# Shaping a minibinder against EngB

The starting design is a 63-residue minibinder that lays two of its three helices, and the loops beside them, against the probable GTP-binding protein EngB from Aquificota. Every structure and binding effect described here is computed rather than measured.

Target sequence: MSGRKEGVVFVGSFRENFPEDNRKHVVFVGRSNVGKSSLINMLVGRKVAHVSKEPGRTRAINFFLWNDELYLVDVPGYGYAKVSGEERERWRLMMEKYFTQCREKIQWVFLLIDSQVGPTPLDRSMIEFLSSLNIPYVFVLTKEDKADQKEKEKTIKELSLLSKAPIVITSAKEGKGKKELLKFLKVE

Starting binder: MFSFRYSKNSKEMIRWFAEFGEKNPSRLGAYIEELAEALAFPEDFSEEELATIRELYERFSRQ

Predicted structure:
């Protein structure tokens, strides 16, 4: 017996021809190794983010259907220096195509920021890109790298000077911030 | 048409690179990765800016 599904289902990996239905997207972006997979897994309550990684994979955008209502969209991290310049350009073009084509369906972008480092120049470029497309975003601070309290406070101050976007402080290991992030996943 | 590129304020970004590396030696790994990524998008910078980024990368990578 199959009923309406609650929970999360991996839909697929896409470089183009993104899902065309009218479901809203909540998009996860950030530097490589910022803790994006752990955050996604914390939010959905089980391990799902690593299921889409294949040997020899090209960088692709992963779609997860959450509660049959909303896509959680996992964009490959930027700033991964161990790929060729051609692979970076393909990533840039894919990312721009996704945001341009799906702009009207994006409810929120979660822009993950490493608490120890704060907003890097490439993070600032992402902020400008999202702003230029009028895409709403939320800063999500990660604590996976064991940032001390002073580092976290400095990062919060820097982000507040850059933008009026909301800031949510999270720890995937401690489950902190899940309740606040879930508020952004409400479908209107 | 908008595209994802380093900011038009690239001089401020290069100042960030210089100041961050000098003031945050315990965080050099993330800093060096950011410099390497900037060099991977050379079309976003002038030749003069690239030379500066390259010098910073070499200086801090050797430690």
């Amino acid at each position: 017996m199959s009923g309406r599904k609650e929970g999360v289902v991996f839909v697929g990996s896409f470089r183009e021809n993104f899902p065309e239905d009218n479901r809203k997207h909540v998009v996860f972006v950030g530097r490589s190794n910022v803790g994006k997979s752990s955050l996604i897994n914390m939010l959905v309550g089980r391990k799902v983010a690593h299921v889409s990684k294949e040997p020899g994979r090209t960088r692709a955008i992963n779609f997860f259907l959450w509660n049959d209502e909303l896509y959680l969209v996992d964009v490959p991290g930027y700033g991964y220096a161990k790929v060729s310049g051609e692979e970076r350009e393909r990533w840039r073009l894919m990312m721009e195509k996704y945001f341009t084509q799906c702009r009207e369906k994006i409810q929120w972008v979660f822009l993950l920021i490493d608490s120890q480092v704060g907003p890097t120049p490439l993070d600032r470029s992402m902020i400008e890109f999202l702003s230029s497309l009028n895409i709403p975003y939320v800063f999500v601070l990660t604590k996976e790298d064991k940032a001390d309290q002073k580092e976290k406070e400095k990062t919060i101050k820097e982000l507040s000077l850059l933008s009026k976007a909301p800031i949510v402080i999270t720890s995937a290991k401690e489950g902190k911030g899940k309740k606040e992030l879930l508020k952004f996943l409400k479908v209107e | 048409m908008f595209s994802f590129r380093y900011s038009k304020n690239s001089k401020e970004m290069i100042r960030w690179f210089a100041e961050f590396g000098e003031k945050n030696p315990s965080r050099l790994g993330a800093y060096i990765e950011e410099l390497a990524e900037a060099l991977a998008f050379p079309e976003d910078f002038s030749e003069e800016e690239l030379a500066t980024i390259r010098e910073l990368y070499e200086r801090f990578s050797r430690q």

In the binder's opening loop, Phe4 sits among target Trp91, Met95, Leu122, Met126 and Phe129. The first helix gathers Tyr6, Met13, Trp16 and Phe17 around target Pro121. The second offers Glu33 and Glu34 to target Arg31, and Glu37 to target Arg88, while the following loop pairs Glu43 and Asp44 with target Arg92.

Each step makes substitutions in the best binder so far, called the running best, and they carry forward only if predicted binding improves.

## The opening loop and the two contact helices

Binder Phe4 rests its ring in that largely hydrophobic pocket and forms backbone hydrogen bonds with target Arg92 and Glu96. Does Phe4Trp make this binder stickier to the target? No, it is predicted to be less sticky. The variant cannot be placed reliably, so we can only infer that the larger ring overfills the pocket.

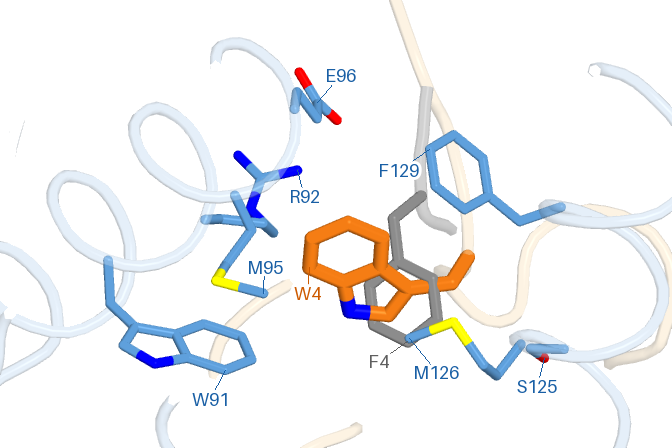
Phe4Trp, with the old side chain gray, the new one orange, and target residues including Trp91, Met95 and Phe129 blue. Throughout, dashed lines are the polar contacts of just the one model drawn; some don't hold up in repeat predictions, and the text doesn't count them.

Binder Phe2 touches target Ser132, Phe17 touches target Pro121, and Arg27 lies against target Gln116 while forming a salt bridge with target Glu151. If Phe2Ser, Phe17Tyr and Arg27His were adopted, would they be worth keeping? No, predicted binding declines with them. No dependable pose emerges, and the loss cannot be assigned to any one substitution.

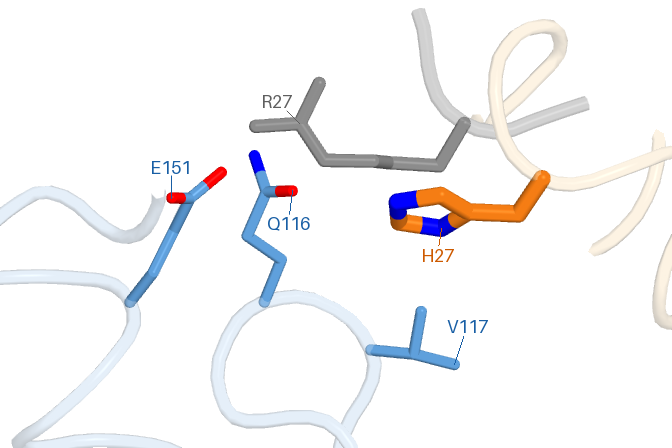
Arg27His beside target Gln116, Val117 and Glu151.

The next step combines Phe2Ser, beside target Ser132, with Ala30Val and Ala40Gly. Binder Ala30 only grazes target Arg31 and Val117, while Ala40 rests on target Arg88. Is this set deleterious to binding? No, it is predicted to be advantageous, and it becomes the running best. Val30 now sits snugly against both neighbors, whereas Ser2 and Gly40 make only faint contact. The branched valine may fill a gap, though its effect is not isolated.

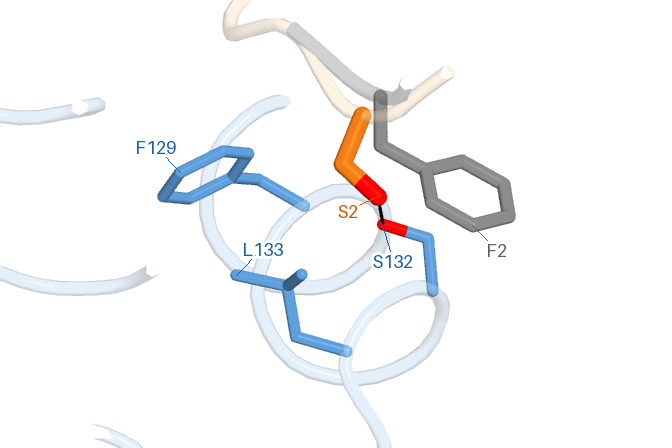
Phe2Ser near target Phe129, Ser132 and Leu133.

Now take Phe17Tyr, Glu34Asp and Ala38Leu. Binder Phe17 leans on target Pro121, Glu34 bonds with target Arg31 and Thr120, and Ala38 has no consistent partner. Is this variant's binding stronger or weaker? Stronger, by prediction, and all three carry forward.

Tyr17 and Asp34 preserve those interactions, and both Asp34 and Leu38 touch target Leu122. Nearby contacts rearrange: binder Phe4 leaves that leucine, and Tyr6 trades target Pro121 for Ser125. Leucine meeting leucine plausibly helps by burying nonpolar surface, but the credit belongs to the set.

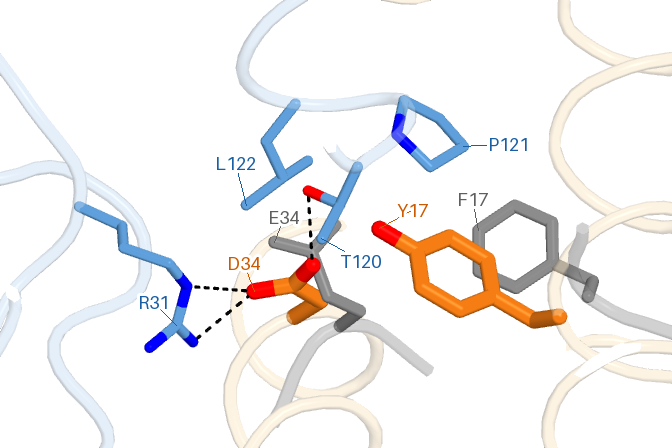
Glu34Asp and Phe17Tyr with target Arg31, Thr120, Pro121 and Leu122.

## The acidic loop and the start of the second helix

Binder Glu43 forms a salt bridge with target Arg92 but also lies near the like-charged target Glu89. Does Glu43Ser make the binder stickier? No, it is computed to be far less sticky, with no reliable placement. In this design, losing the attraction may cost more than relieving the repulsion saves.

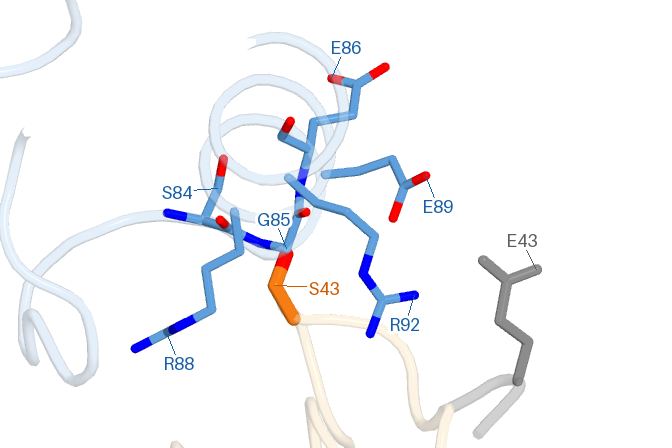
Glu43Ser laid onto the earlier design's pose, near target Arg88, Glu89 and Arg92.

Binder Arg5 sits near the positive charge of target Arg92, Phe20 brushes target Lys154 and Glu158, and Glu43 holds its salt bridge. Would Arg5Met, Phe20Thr and Glu43Asn be worth keeping? No, predicted binding declines sharply. Position 43 again loses its charge, but three substitutions and an uncertain pose leave the cause open.

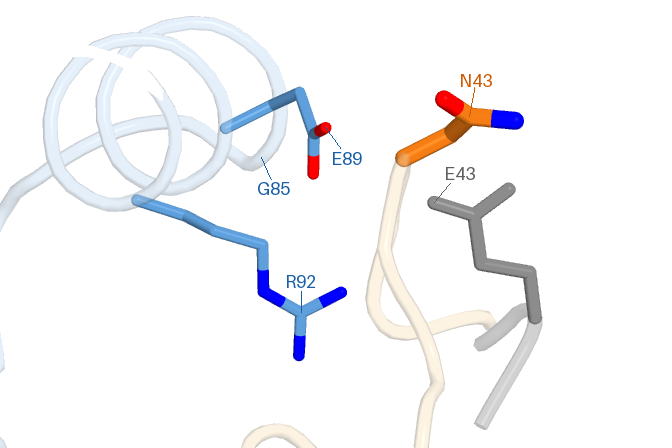
Glu43Asn laid onto the earlier design's pose, near target Gly85, Glu89 and Arg92.

Binder Arg27 now hydrogen-bonds to the backbone of target Gln116, touches target Val117 and pairs with target Glu151. Is Arg27His alone deleterious? No, it is modelled as advantageous and joins the running best. His27 keeps only the valine contact, so the contacts do not explain the gain. Notice that all three substitutions rejected together in the second step have now been accepted in other company.

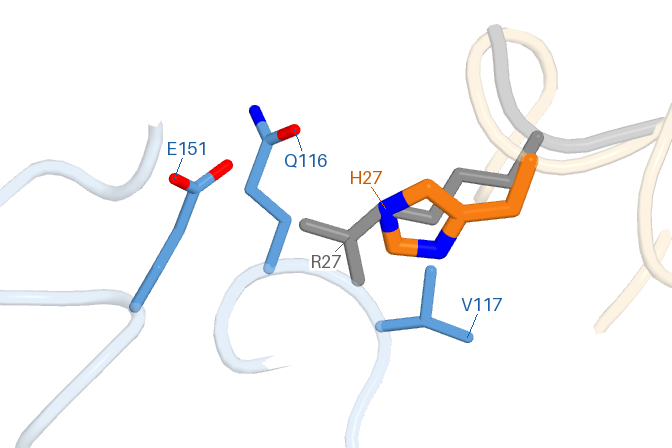
Arg27His with target Gln116, Val117 and Glu151.

Consider Ser2Leu, Val30Arg and Glu43Asp. Binder Ser2 now hydrogen-bonds to target Ser132, Val30 presses on target Arg31 and Val117, and Glu43 pairs with target Arg92. Which word fits this variant's binding, stronger or weaker? Weaker, in the prediction.

Leu2 loses the hydrogen bond, and the shorter Asp43 loses the salt bridge. Arg30 gains a bridge to target Asp114 but brings positive charge close to target Arg31. The new ion pair probably cannot repay the combined costs.

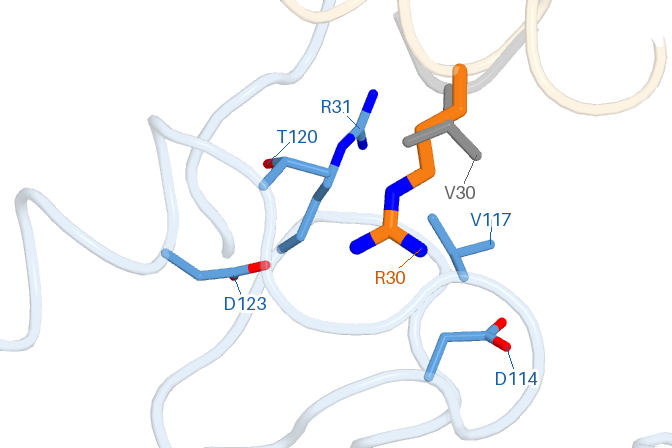
Val30Arg among target Arg31, Asp114 and Val117.

Binder Arg5, Glu43 and Asp44 all lie near target Arg92, the two acids forming salt bridges with it. Do Arg5Asn, Glu43Arg and Asp44Lys make the binder stickier? No, it is predicted to be much less sticky. There is no trustworthy pose, but turning two acids into bases beside an arginine likely replaces attraction with repulsion.

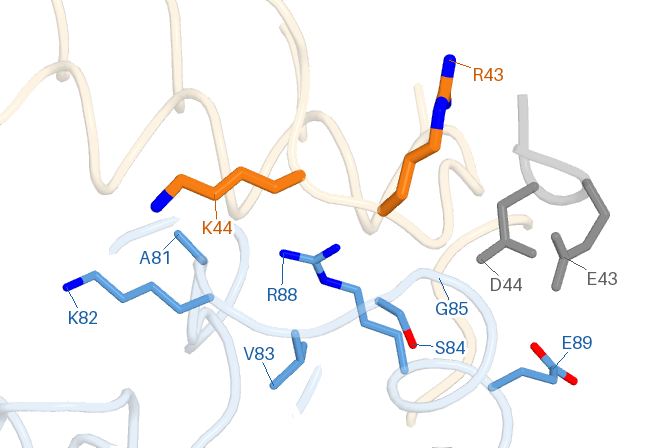
Glu43Arg and Asp44Lys laid onto the earlier design's pose, near target Lys82, Arg88 and Glu89.

## Around target Pro121 and Leu122

Binder Trp16 and Tyr17 cover target Pro121, while Phe41 lies against target Arg88, Trp91 and Arg92. If Trp16Tyr, Tyr17Trp and Phe41Trp were adopted, would they be worth keeping? No, computed binding falls steeply, and the binder finds no clear position. All three remain aromatic, which suggests that ring size and shape matter for at least one site.

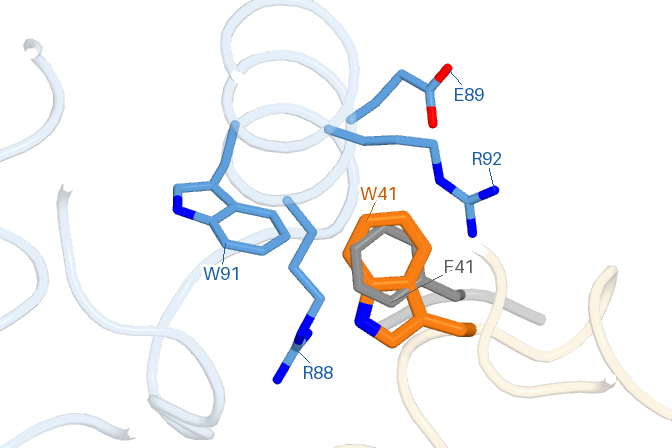
Phe41Trp beside target Arg88, Glu89, Trp91 and Arg92.

Binder Asn9 hydrogen-bonds to target Glu128, Asp34 engages target Arg31, Thr120 and Leu122, and Glu43 pairs with target Arg92. Are Asn9Thr, Asp34Glu and Glu43Asp together deleterious? Yes, severely so in the prediction. The pose is unresolved, but polar bonds depend on reach, so even substitutions that preserve charge may break them.

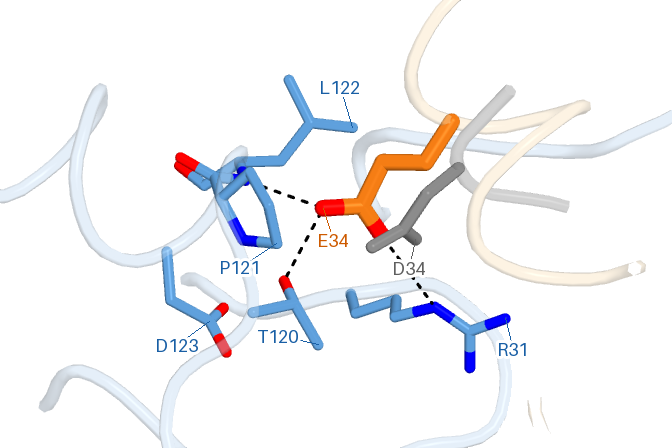
Asp34Glu near target Arg31, Thr120 and Leu122.

Binder Leu38 rests against target Leu122. Is binding stronger or weaker with Leu38Tyr? It is predicted to be far weaker. No dependable structure shows why, but a long, rigid ring with a polar tip probably fits poorly in the space leucine fills.

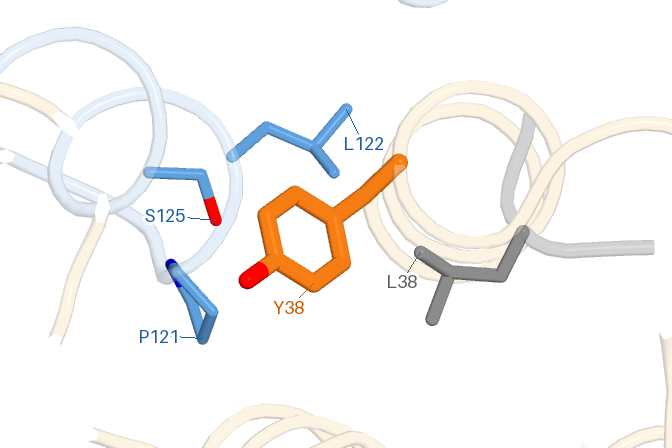
Leu38Tyr laid onto the earlier design's pose, with target Pro121, Leu122 and Ser125.

Binder Met13 and Trp16 touch target Pro121, while Glu37 pairs with target Arg88 and hydrogen-bonds to the backbone of target Gly79. Do Met13Gln, Trp16Ser and Glu37His make the binder stickier? No, it is modelled as far less sticky, and its placement is uncertain. The likely reason is that the set removes nonpolar cover and an acidic partner at once.

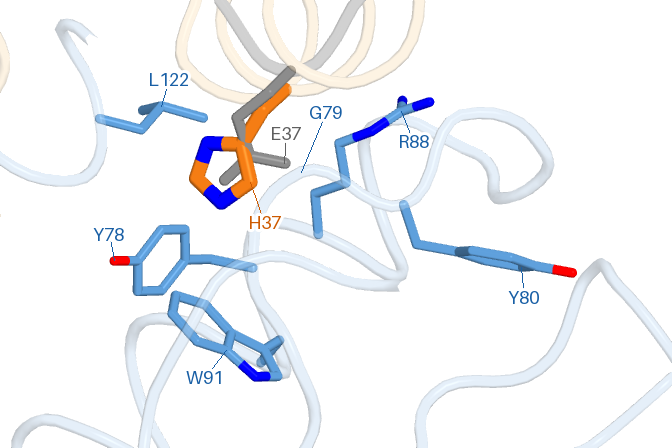
Glu37His among target Gly79, Arg88 and Leu122.

## The rim and its neighbors

Binder His27 touches target Val117. Would His27Leu be worth keeping? Not especially; predicted binding barely changes, and histidine stays. Leu27 makes the same contact, suggesting that modest packing is enough here.

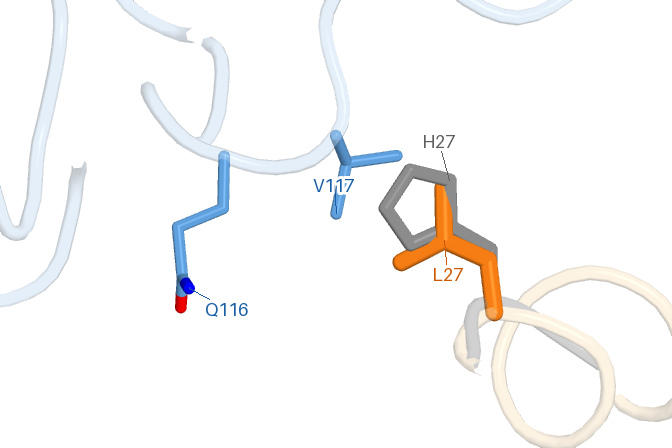
His27Leu beside target Gln116 and Val117.

Binder Glu49, in the third helix, has no lasting contact with the target. Is Glu49Asp deleterious? Yes, it is predicted to be. Asp49 also has no partner, but contacts shift elsewhere: binder Phe20 gains target Val117, for example, while Asn9 loses target Glu128 and Leu38 loses target Leu122. Aspartate favors helices less than glutamate does, so the effect may pass through the fold.

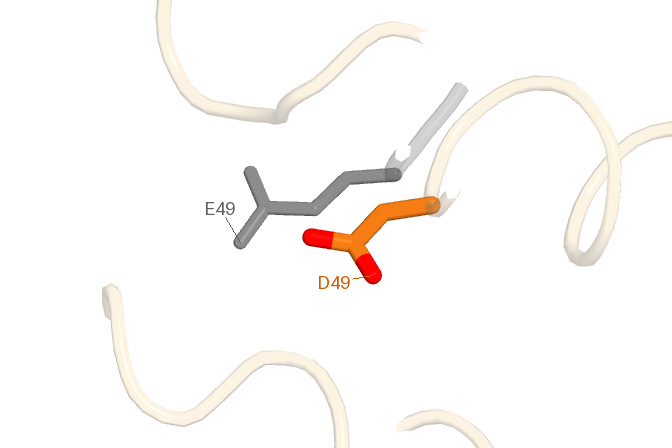
Glu49Asp, with no target residue close enough to draw.

Next come Phe20Asn, Glu43Ser and Ser46Thr. Binder Phe20 and Ser46 have no consistent target partners in the running best, while Glu43 still sits near target Glu89 and pairs with target Arg92. Is binding stronger or weaker? Stronger, as computed, and this becomes the running best.

Asn20 and Thr46 make no regular contact, Ser43 only skims its neighbors, and binder Phe41 gains contact with target Glu89. Glu43Ser alone was very costly earlier, before His27 arrived, so the value of that salt bridge appears to depend on the surrounding sequence. The contacts do not fully explain the reversal.

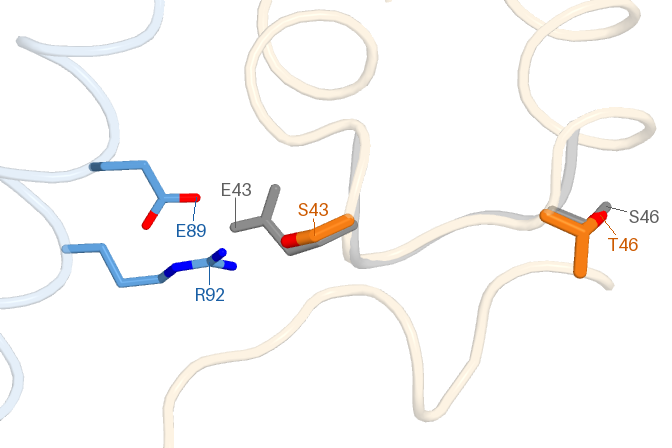
Glu43Ser and Ser46Thr with target Glu89 and Arg92.

Binder Ser10, Ser26 and Thr52, one in each helix, all lack persistent target contacts. Do Ser10Ala, Ser26Glu and Thr52Ser make the binder stickier? No, it is predicted to be far less sticky, with no reliable pose. Direct contacts offer no explanation, though a change in fold or charge distribution is possible.

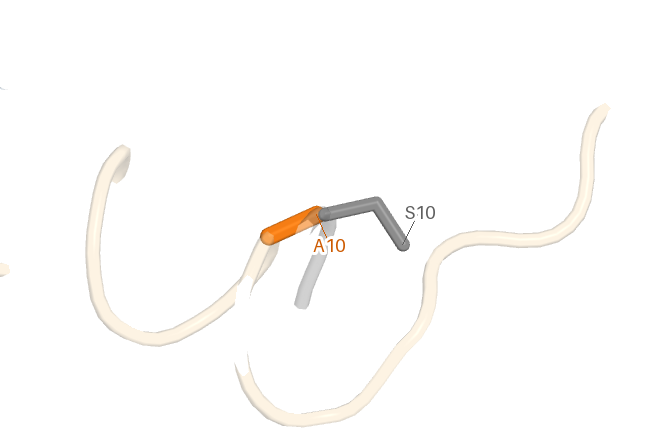
Ser10Ala laid onto the earlier design's pose, with no target residue close enough to draw.

Binder Arg5 lies against target Arg92, Met13 against target Pro121, and Leu38 against target Leu122. Would Arg5Ile, Met13Tyr and Leu38Phe be worth keeping? No, predicted binding declines greatly.

Tyr13 adds contact with target Arg124 and a hydrogen bond to target Glu128, and Phe38 keeps its partner. However, Ile5 leaves target Arg92, and binder Phe4 loses its packing against target Glu96. The bulkier rings may disturb the binder's seating despite the added contacts.

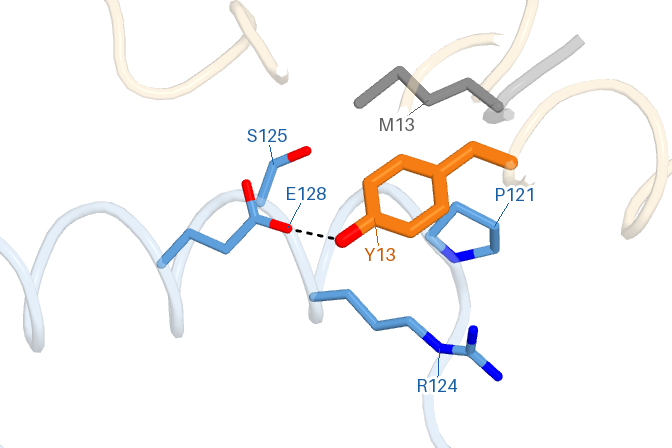
Met13Tyr with target Pro121, Arg124, Ser125 and Glu128.

## The whole interface

The overall best design comes from the step that added Phe20Asn, Glu43Ser and Ser46Thr. It also carries Phe2Ser, Phe17Tyr, Arg27His, Ala30Val, Glu34Asp, Ala38Leu and Ala40Gly. It is predicted to bind far better than the start, with a confidently modelled interface.

Final binder: MSSFRYSKNSKEMIRWYAENGEKNPSHLGVYIEDLAELLGFPSDFTEEELATIRELYERFSRQ

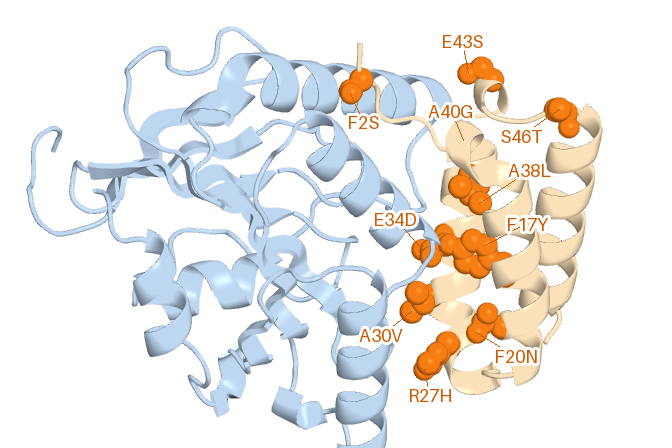
The final complex, with the target pale blue, the binder pale orange and side chains that differ from the start as orange spheres.

The predictions favor a binder with closely fitted nonpolar side chains: phenylalanine at position 4 in the pocket of target Trp91, Met95, Met126 and Phe129, leucine at 38 against target Leu122, and valine at 30 beside target Val117. Binder Met13, Trp16 and Tyr17 cover target Pro121, and either histidine or leucine serves at 27.

They also favor acids facing the target's arginines: binder Glu33 and Asp34 for Arg31, Glu37 for Arg88, and Asp44 for Arg92, with binder Phe41 lying against the latter two arginines. Small polar residues at binder positions 2 and 9 supply hydrogen bonds. Many of these preferences rest on grouped substitutions or modelled contacts alone.

The predictions argue against bulkier side chains at 4 and 38, and against positive charges at 43 and 44. Serine at 43 is favored only in the right company, and even positions away from the target should not be assumed free to change.